Edit by edit: a minibinder on the surface of a bacterial CBS domain protein

The patch of target covered here is greasy in the middle and charged around the edges. Two helices supply most of the oily side chains, and the loops beside them add a flexible, partly acidic stretch. Lysines and arginines are scattered around the rim. A binder for this surface has to bury the grease and answer the charges together.

The target is a CBS domain-containing protein from Bacteria, and the sequence may be one domain of it.

Target sequence: MLVENVMTPKEKLIVISPMSTVREALKLMKEHKVRSVIVDKNTEDGAYGLLTFKNILQSIVAEDGDIDLLNVYDIATTPAFSVSAKLDVKYAAKMMVQNSIKRLLVIDNNELYGILTMTDIIGILMDSVE

The binder is a 70-residue minibinder with three helices and an acidic loop between the second and third.

Starting design: EEEEEKEKEKKELKEQVKELVKNGKKMSKKEFIKKVKELLKKAESLNGGDDDDDIEDELIEAVIEYFDYQ

Co-folded model of the target and the binder:
Amino acid sequence: MLVENVMTPKEKLIVISPMSTVREALKLMKEHKVRSVIVDKNTEDGAYGLLTFKNILQSIVAEDGDIDLLNVYDIATTPAFSVSAKLDVKYAAKMMVQNSIKRLLVIDNNELYGILTMTDIIGILMDSVE
Amino acid sequence: EEEEEKEKEKKELKEQVKELVKNGKKMSKKEFIKKVKELLKKAESLNGGDDDDDIEDELIEAVIEYFDYQ
């Protein structure tokens, strides 16, 4: 089973500009009820990032609550951890466990295809136990 | 045993965070940030970095409520 068969496709993902403030990111995440957002590339040669609640909380603590002065690029994980859409899901799961990663971007040729979560993998494994 | 004790501590922590959501507006910014730091550190200890949990969700809610009204 390939990552592309399990992943959440990019059409369902929320993408934010790296130039957005942390306040804008919080509003966007609340509005769309998501726990993470994709950080867009700054340039054609740039990398996608991932912004999570944990990133935001840690930045707020570290920067004494200046959520209007921090930009997404300052705090996001860039480059985000990623895998190929053609990877076997079990190897993606291994990578996530070994590195304590809950979310992987799905990227081929520096192009975003989706996101893979451990929840997506668990759902597939539970269905296959039958 | 140990899993049961961790679950109890997580439940108590979740209640502390809910209280922060409710009463955080009354705190100075410095006090609020200090409390967020304390609770986040406890959550990371209990979570081990492996799972998403409701504690981070509630902390984000407290942050949103605090800065939406400031």

On the target, one helix offers Arg23, Leu26, Met29 and Lys30, and another offers Phe53, Lys54, Leu57, Ile60 and Val61. Loops contribute Val34, Arg35, the stretch from Asp64 to Ile67, and Lys102. The starting design has no pose the prediction trusts, so its contacts can't be read at first.

Nothing here was measured in a lab: the structures are computed, and each effect is called from how a structure prediction model rates the interface. Whether any of these designs really binds is unknown. Each round tests its edits on the working design, which changes only when a round improves on it.

Is E58A, on the binder's helix 3, a gain-of-affinity substitution? Prediction: no, affinity is unchanged, and the working design keeps Glu58. The edit trades a long, negatively charged side chain for a small, neutral one. The old contacts can't be read, and Ala58 has no lasting contact with the target, so the model gives little to explain.

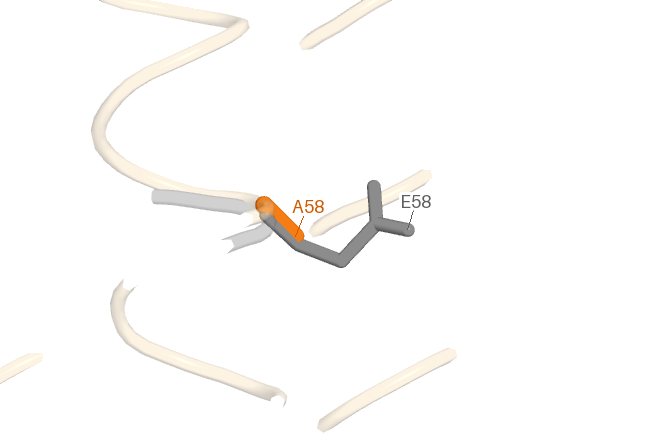
Close-up of E58A, with the old side chain in gray and the new one in orange; target residues would be blue, but none is close enough to be drawn. Dashes in these pictures mark polar contacts in a single prediction; the text goes by what most predictions agree on, which may be fewer bonds.

Suppose someone swapped in K37T on helix 2, D51F in the acidic loop and F67M on helix 3, all together. Would that be an upgrade for binding? Prediction: no, more of a wash, and none of the three is kept. The edits remove a positive charge, replace a negative charge with an aromatic ring, and exchange a ring for a flexible chain. Neither version has a trustworthy pose, so the contacts can't say whether these changes offset one another or simply don't matter.

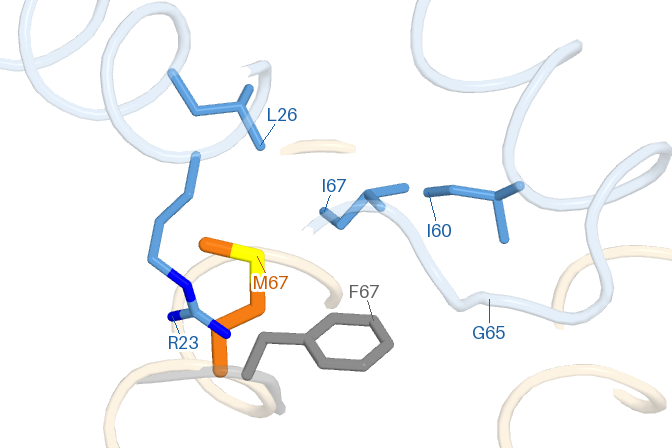
Close-up of F67M, with the target's Arg23, Leu26, Ile60, Gly65 and Ile67.

Where does the V36L variant, changed on helix 2, stand relative to the working design in terms of binding the target? Prediction: ahead of it, so Leu36 is carried forward. Val36 had no readable contacts, while Leu36 rests against the target's Val61. A likely reason is size: leucine is the larger oily side chain, and offers more to a greasy surface.

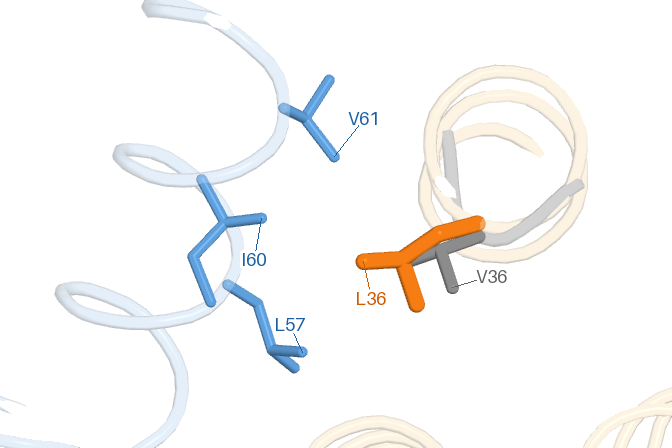
Close-up of V36L, with the target's Leu57, Ile60 and Val61.

Is F67Y, near the end of helix 3, a gain-of-affinity substitution? Prediction: no, affinity is unchanged, and Phe67 stays. In the working design, Phe67 lies against the target's Ile67, and its backbone hydrogen-bonds to Arg23. Tyr67 keeps Ile67, adds Gly65, and uses its side chain to hydrogen-bond to Gly65's backbone, but the backbone bond to Arg23 is no longer seen. Perhaps the polar gain and the polar loss roughly cancel.

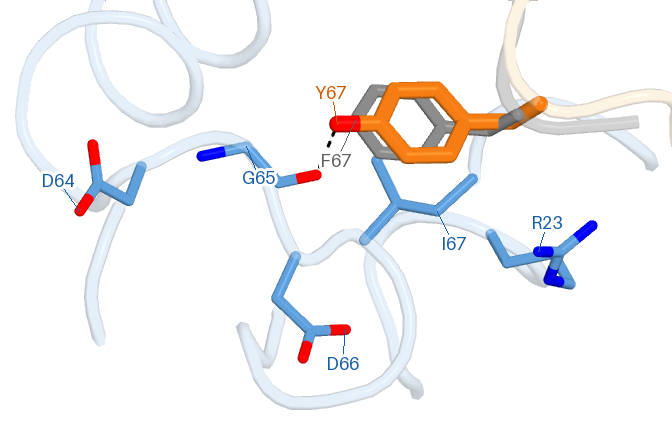
Close-up of F67Y, with the target's Arg23, Asp64, Gly65, Asp66 and Ile67.

Suppose someone swapped in D51M, in the acidic loop. Would that be an upgrade for binding? Prediction: no, a downgrade, and Asp51 stays. Asp51 sits against the target's Lys102 and hydrogen-bonds to it through its backbone; Met51 holds no lasting contact. Elsewhere, Leu36 loses Val61, and Glu44 and Gly49 lose hydrogen bonds to Gln58 and Lys54. Binder residues Asp53 and Glu56 pick up Arg35, evidently without making up the difference. Methionine's lack of negative charge beside a lysine is a plausible cause.

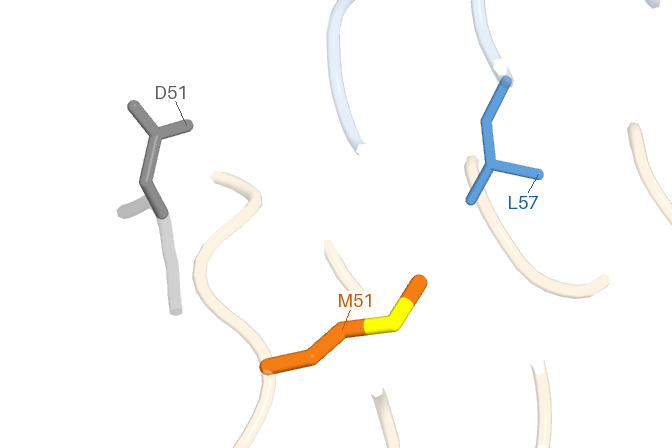
Close-up of D51M, with the old binder laid onto the new pose and the target's Leu57 drawn.

Where does the D50V variant, one position earlier in that loop, stand relative to the working design in terms of binding the target? Prediction: far behind it, so Asp50 stays. Asp50 touches the target's Lys102 and hydrogen-bonds to Lys54 through its backbone. With Val50, the model no longer settles on a pose it trusts. Valine is oily and uncharged, which probably suits a spot between two lysines poorly.

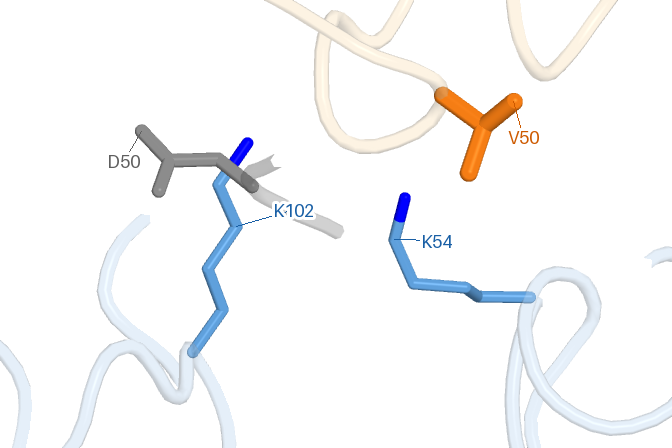
Close-up of D50V, with the variant laid onto the earlier design's pose and the target's Lys54 and Lys102 drawn.

Is I64G, in the middle of helix 3, a gain-of-affinity substitution? Prediction: yes, affinity improves, and Gly64 joins the working design. Ile64 only grazed the target's Leu26 and Lys30, and Gly64 makes no lasting contact. The visible gain is nearby, where the binder's Tyr69 now lies against Leu26 and Lys27. In exchange, Ile60 loses Ile56 and Asp68 loses its salt bridge with Arg23. Removing a bulky side chain may make room for Tyr69, though glycine usually loosens a helix, so the result deserves some caution.

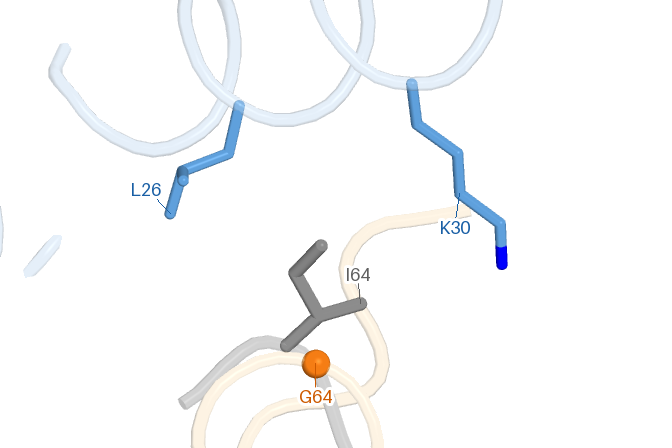
Close-up of I64G, with the target's Leu26 and Lys30.

Suppose someone swapped in E1S at the start of the chain, K6R on helix 1, K29R on helix 2 and F67Y on helix 3. Would that be an upgrade for binding? Prediction: yes, an upgrade, and all four edits are carried forward. Positions 1 and 6 have no lasting target contact before or after. Lys29's side chain hydrogen-bonded to the backbone of the target's Asp64, whereas Arg29 leans on Gly65. Tyr67 again gains its side-chain hydrogen bond to Gly65's backbone and touches Gly65 and Ile67, while Phe67's backbone bond to Arg23 drops out. Leu36 also loses Leu57. F67Y alone was neutral on an earlier working design, so the gain may depend on the combination or the new background; the contacts don't settle which.

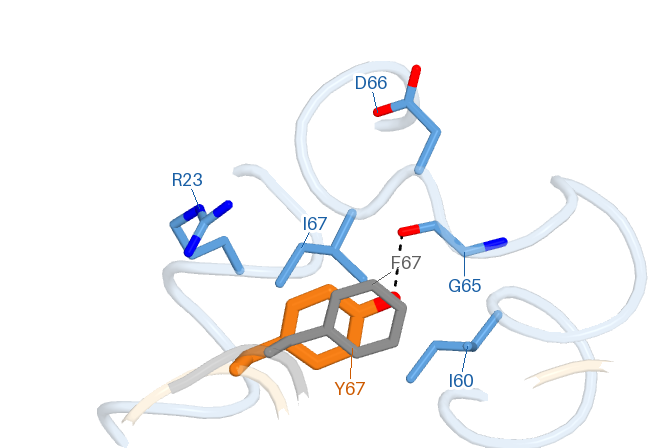
Close-up of F67Y in the four-edit variant, with the target's Arg23, Ile60, Gly65, Asp66 and Ile67.

Where does the variant with D53Y in the loop plus E65S and D68E on helix 3 stand relative to the working design in terms of binding the target? Prediction: ahead of it, and all three edits are kept. Asp53 gives up a salt bridge with the target's Lys102 and its contact with Arg35; Tyr53 merely brushes Leu57. Ser65 makes slight contact with Lys30, where Glu65 made none. Asp68 had no lasting partner, but Glu68 forms a salt bridge with Lys30, perhaps because its side chain is longer. Around them, Leu36 trades Val61 for Leu57, Asp51 meets Lys54 and Glu56 meets Arg35, while Leu40 and Glu44 let go of Gln58. No single edit can claim the gain.

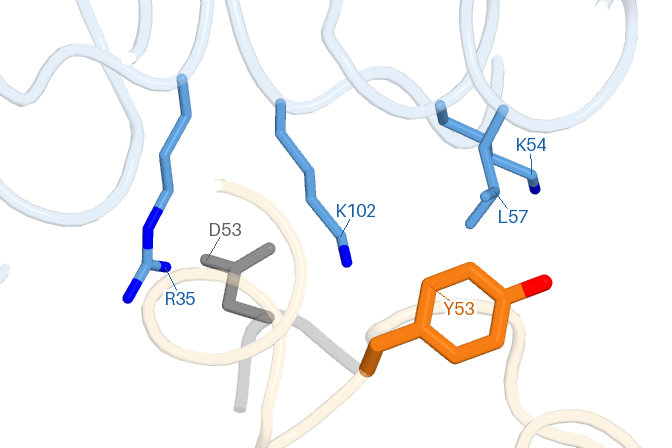
Close-up of D53Y, with the target's Arg35, Lys54, Leu57 and Lys102.

Is the combination of I33R on helix 2 with E56W, I60W and Y67Q on helix 3 a gain-of-affinity substitution? Prediction: no, it reduces affinity by a wide margin, and all four are dropped. Each position was in use. Ile33 touched the target's Gly65, and Glu56 paired with Arg35 while lying against Phe53. Ile60 covered Met29, Lys30, Arg35 and Phe53, and Tyr67 reached from Arg23 to the Gly65 loop. The variant has no trustworthy pose. Losing charge at 56 and changing size or polarity at the other three could all contribute, but the damage can't be divided among them.

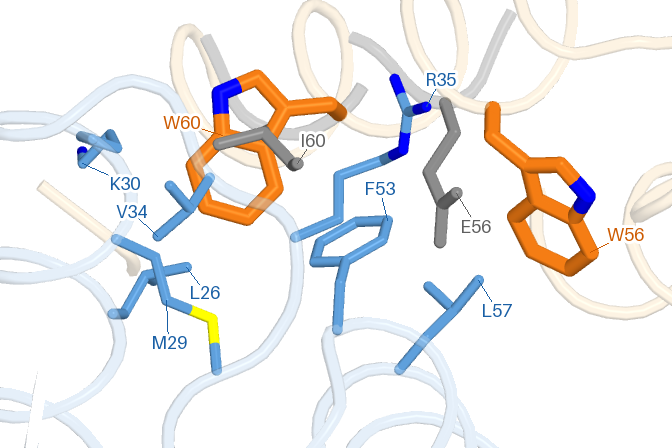
Close-up of I60W and E56W, with the target's Leu26, Met29, Lys30, Val34, Arg35, Phe53 and Leu57.

Suppose someone swapped in L40V and K41I on helix 2 with Y66F on helix 3. Would that be an upgrade for binding? Prediction: no, a downgrade, and the working design is unchanged. Directly, little moves: residue 40 rests against the target's Leu57 either way, and 41 and 66 have no lasting contact before or after. The acidic side chains rearrange instead. Asp51 loses Lys54 and Glu56 loses its salt bridge with Arg35, while Asp50 gains a backbone hydrogen bond to Lys54 and Asp52 pairs with Arg35 and Arg103. That reshuffling may carry the cost, but the contacts don't show which edit sets it off.

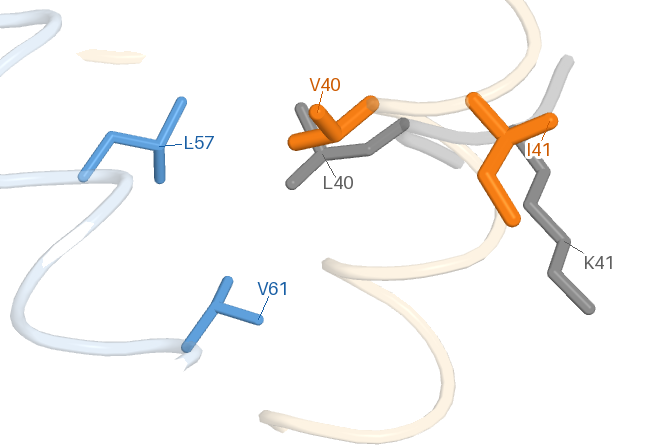
Close-up of L40V and K41I, with the target's Leu57 and Val61.

Where does the Y67A variant, on helix 3, stand relative to the working design in terms of binding the target? Prediction: far behind it, so Tyr67 stays. Tyr67 touches the target's Leu26, Ile60, Gly65 and Ile67, and its side chain hydrogen-bonds to Gly65's backbone. Ala67 keeps only Leu26 and the backbone bond to Arg23. Tyr66 takes up Gly65 and Glu61 pairs with Lys30, but Asp51 lets go of Lys54. Alanine is probably too small to cover this spot, and it has no polar group to replace tyrosine's.

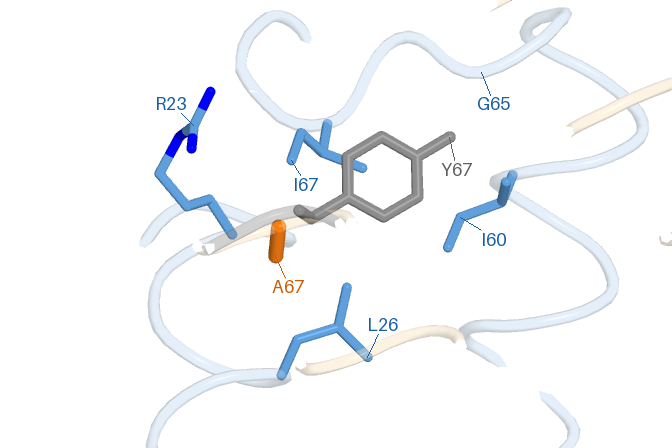
Close-up of Y67A, with the target's Arg23, Leu26, Ile60, Gly65 and Ile67.

Is the set of Y53V in the loop, E56D and Y67M on helix 3, and Q70E at the chain's end a gain-of-affinity substitution? Prediction: no, it reduces affinity by a large margin, and none is kept. Met67 holds every neighbor Tyr67 had but loses the side-chain hydrogen bond to Gly65. Asp56 still touches the target's Arg35, but its salt bridge there and its contact with Phe53 are gone. Val53 loses a faint touch on Leu57, and residue 70 grazes Arg23 either way. Leu36 and Leu40 gain contacts, while Asp51 loses its salt bridge with Lys54. The lost polar and charged partners may explain the drop, with blame shared among the edits.

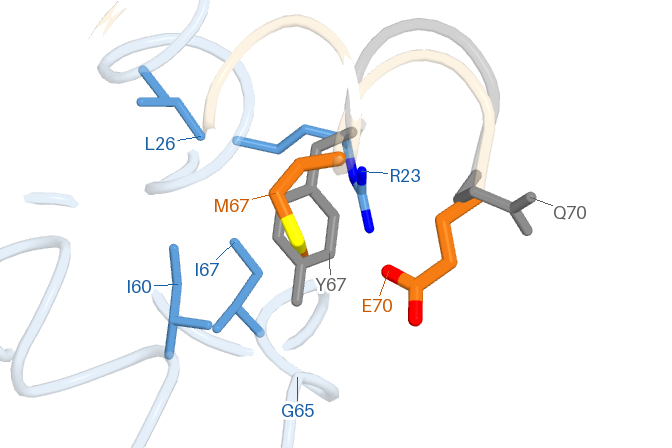
Close-up of Y67M and Q70E, with the target's Arg23, Leu26, Ile60, Gly65 and Ile67.

Suppose someone swapped in K37R, on helix 2. Would that be an upgrade for binding? Prediction: no, more of a wash, and Lys37 stays. Both side chains lie against the target's Val61 and form a salt bridge with Asp64. Arg37 adds a hydrogen bond to Val61's backbone, with no predicted benefit. Since both residues are positively charged, the main attraction is probably preserved.

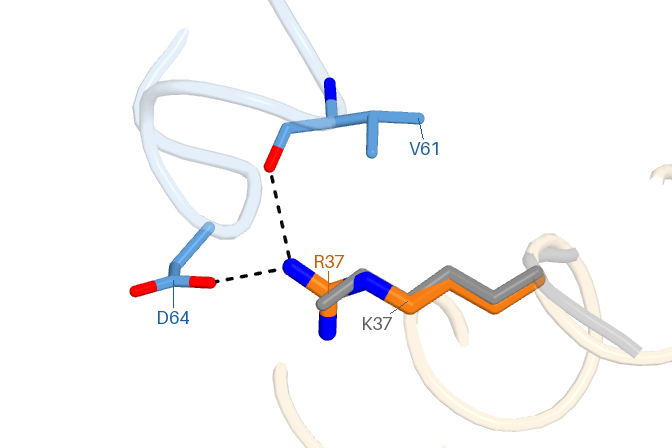
Close-up of K37R, with the target's Val61 and Asp64.

Where does the E3Y variant, on helix 1, stand relative to the working design in terms of binding the target? Prediction: level with it, so Glu3 stays. Neither the charged glutamate nor the aromatic tyrosine has a lasting contact with the target. The likely reason is simply that this position lies away from the interface.

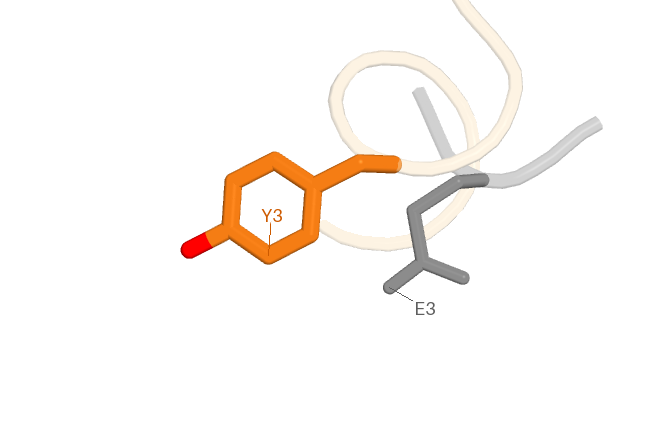
Close-up of E3Y, with no target residue close enough to be drawn.

Is I60S, on helix 3, a gain-of-affinity substitution? Prediction: no, it reduces affinity by a large margin, and Ile60 stays. Ile60 lies against the target's Met29, Lys30, Arg35 and Phe53; Ser60 keeps only Phe53. Asp51 also loses its contact with Lys54. Serine is small and polar, so it probably covers this greasy ground poorly.

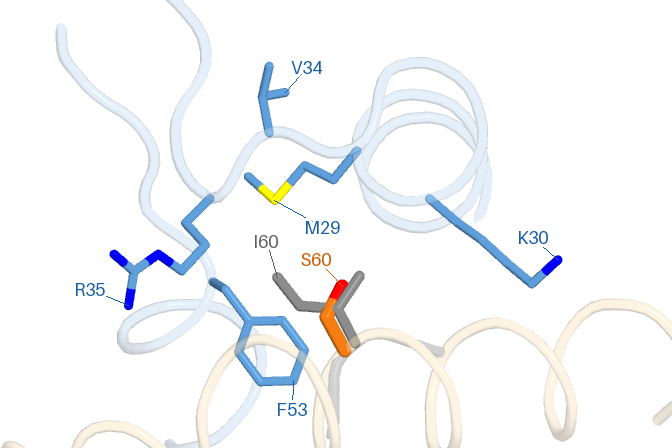
Close-up of I60S, with the target's Met29, Lys30, Val34, Arg35 and Phe53.

The overall best is the design carrying V36L, I64G, E1S, K6R, K29R, F67Y, D53Y, E65S and D68E. It is predicted to be far better than the start, and its modelled interface is confident.

Final design: SEEEEREKEKKELKEQVKELVKNGKKMSRKEFIKKLKELLKKAESLNGGDDDYDIEDELIEAVGSYYEYQ

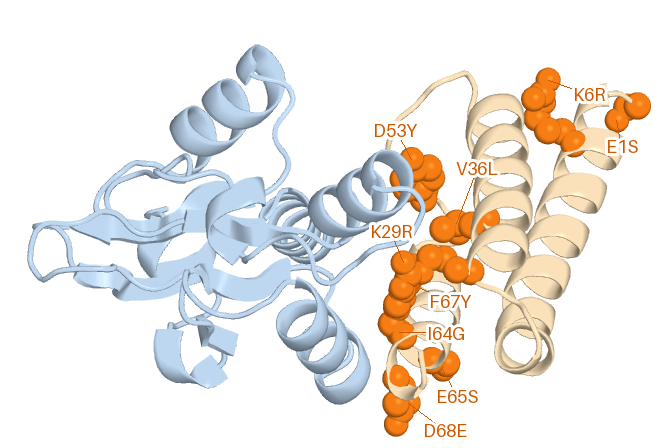
The whole final complex, with the target in pale blue, the binder in pale orange, and the side chains that differ from the start as orange spheres.

What does this target want from a binder? The predictions favor an oily core on helix 3, centered on Ile60, which spans Met29, Lys30, Arg35 and Phe53. Serine there is costly, and tryptophan appeared only in a failed combination. Position 67 favors tyrosine in the final background: alanine is costly, while glutamine and methionine failed only alongside other edits. Phenylalanine was its equal in an earlier design. On helix 2, leucine at 36 beats valine, and a positive charge at 37 suits Asp64, as lysine or arginine.

The target's lysines and arginines favor acidic partners. Keep aspartate at 50 and 51, where the oily replacements tested alone were predicted to hurt. Glu56 pairs with Arg35 and Glu68 with Lys30, though neither was tested alone. Not every acid is needed, since D53Y was part of a gain. Glycine at 64 is favored over isoleucine, a reminder that filling every gap isn't always best. Helix 1 shows no lasting contact at the positions tested, so the predictions favor spending effort on the other two helices and the acidic loop.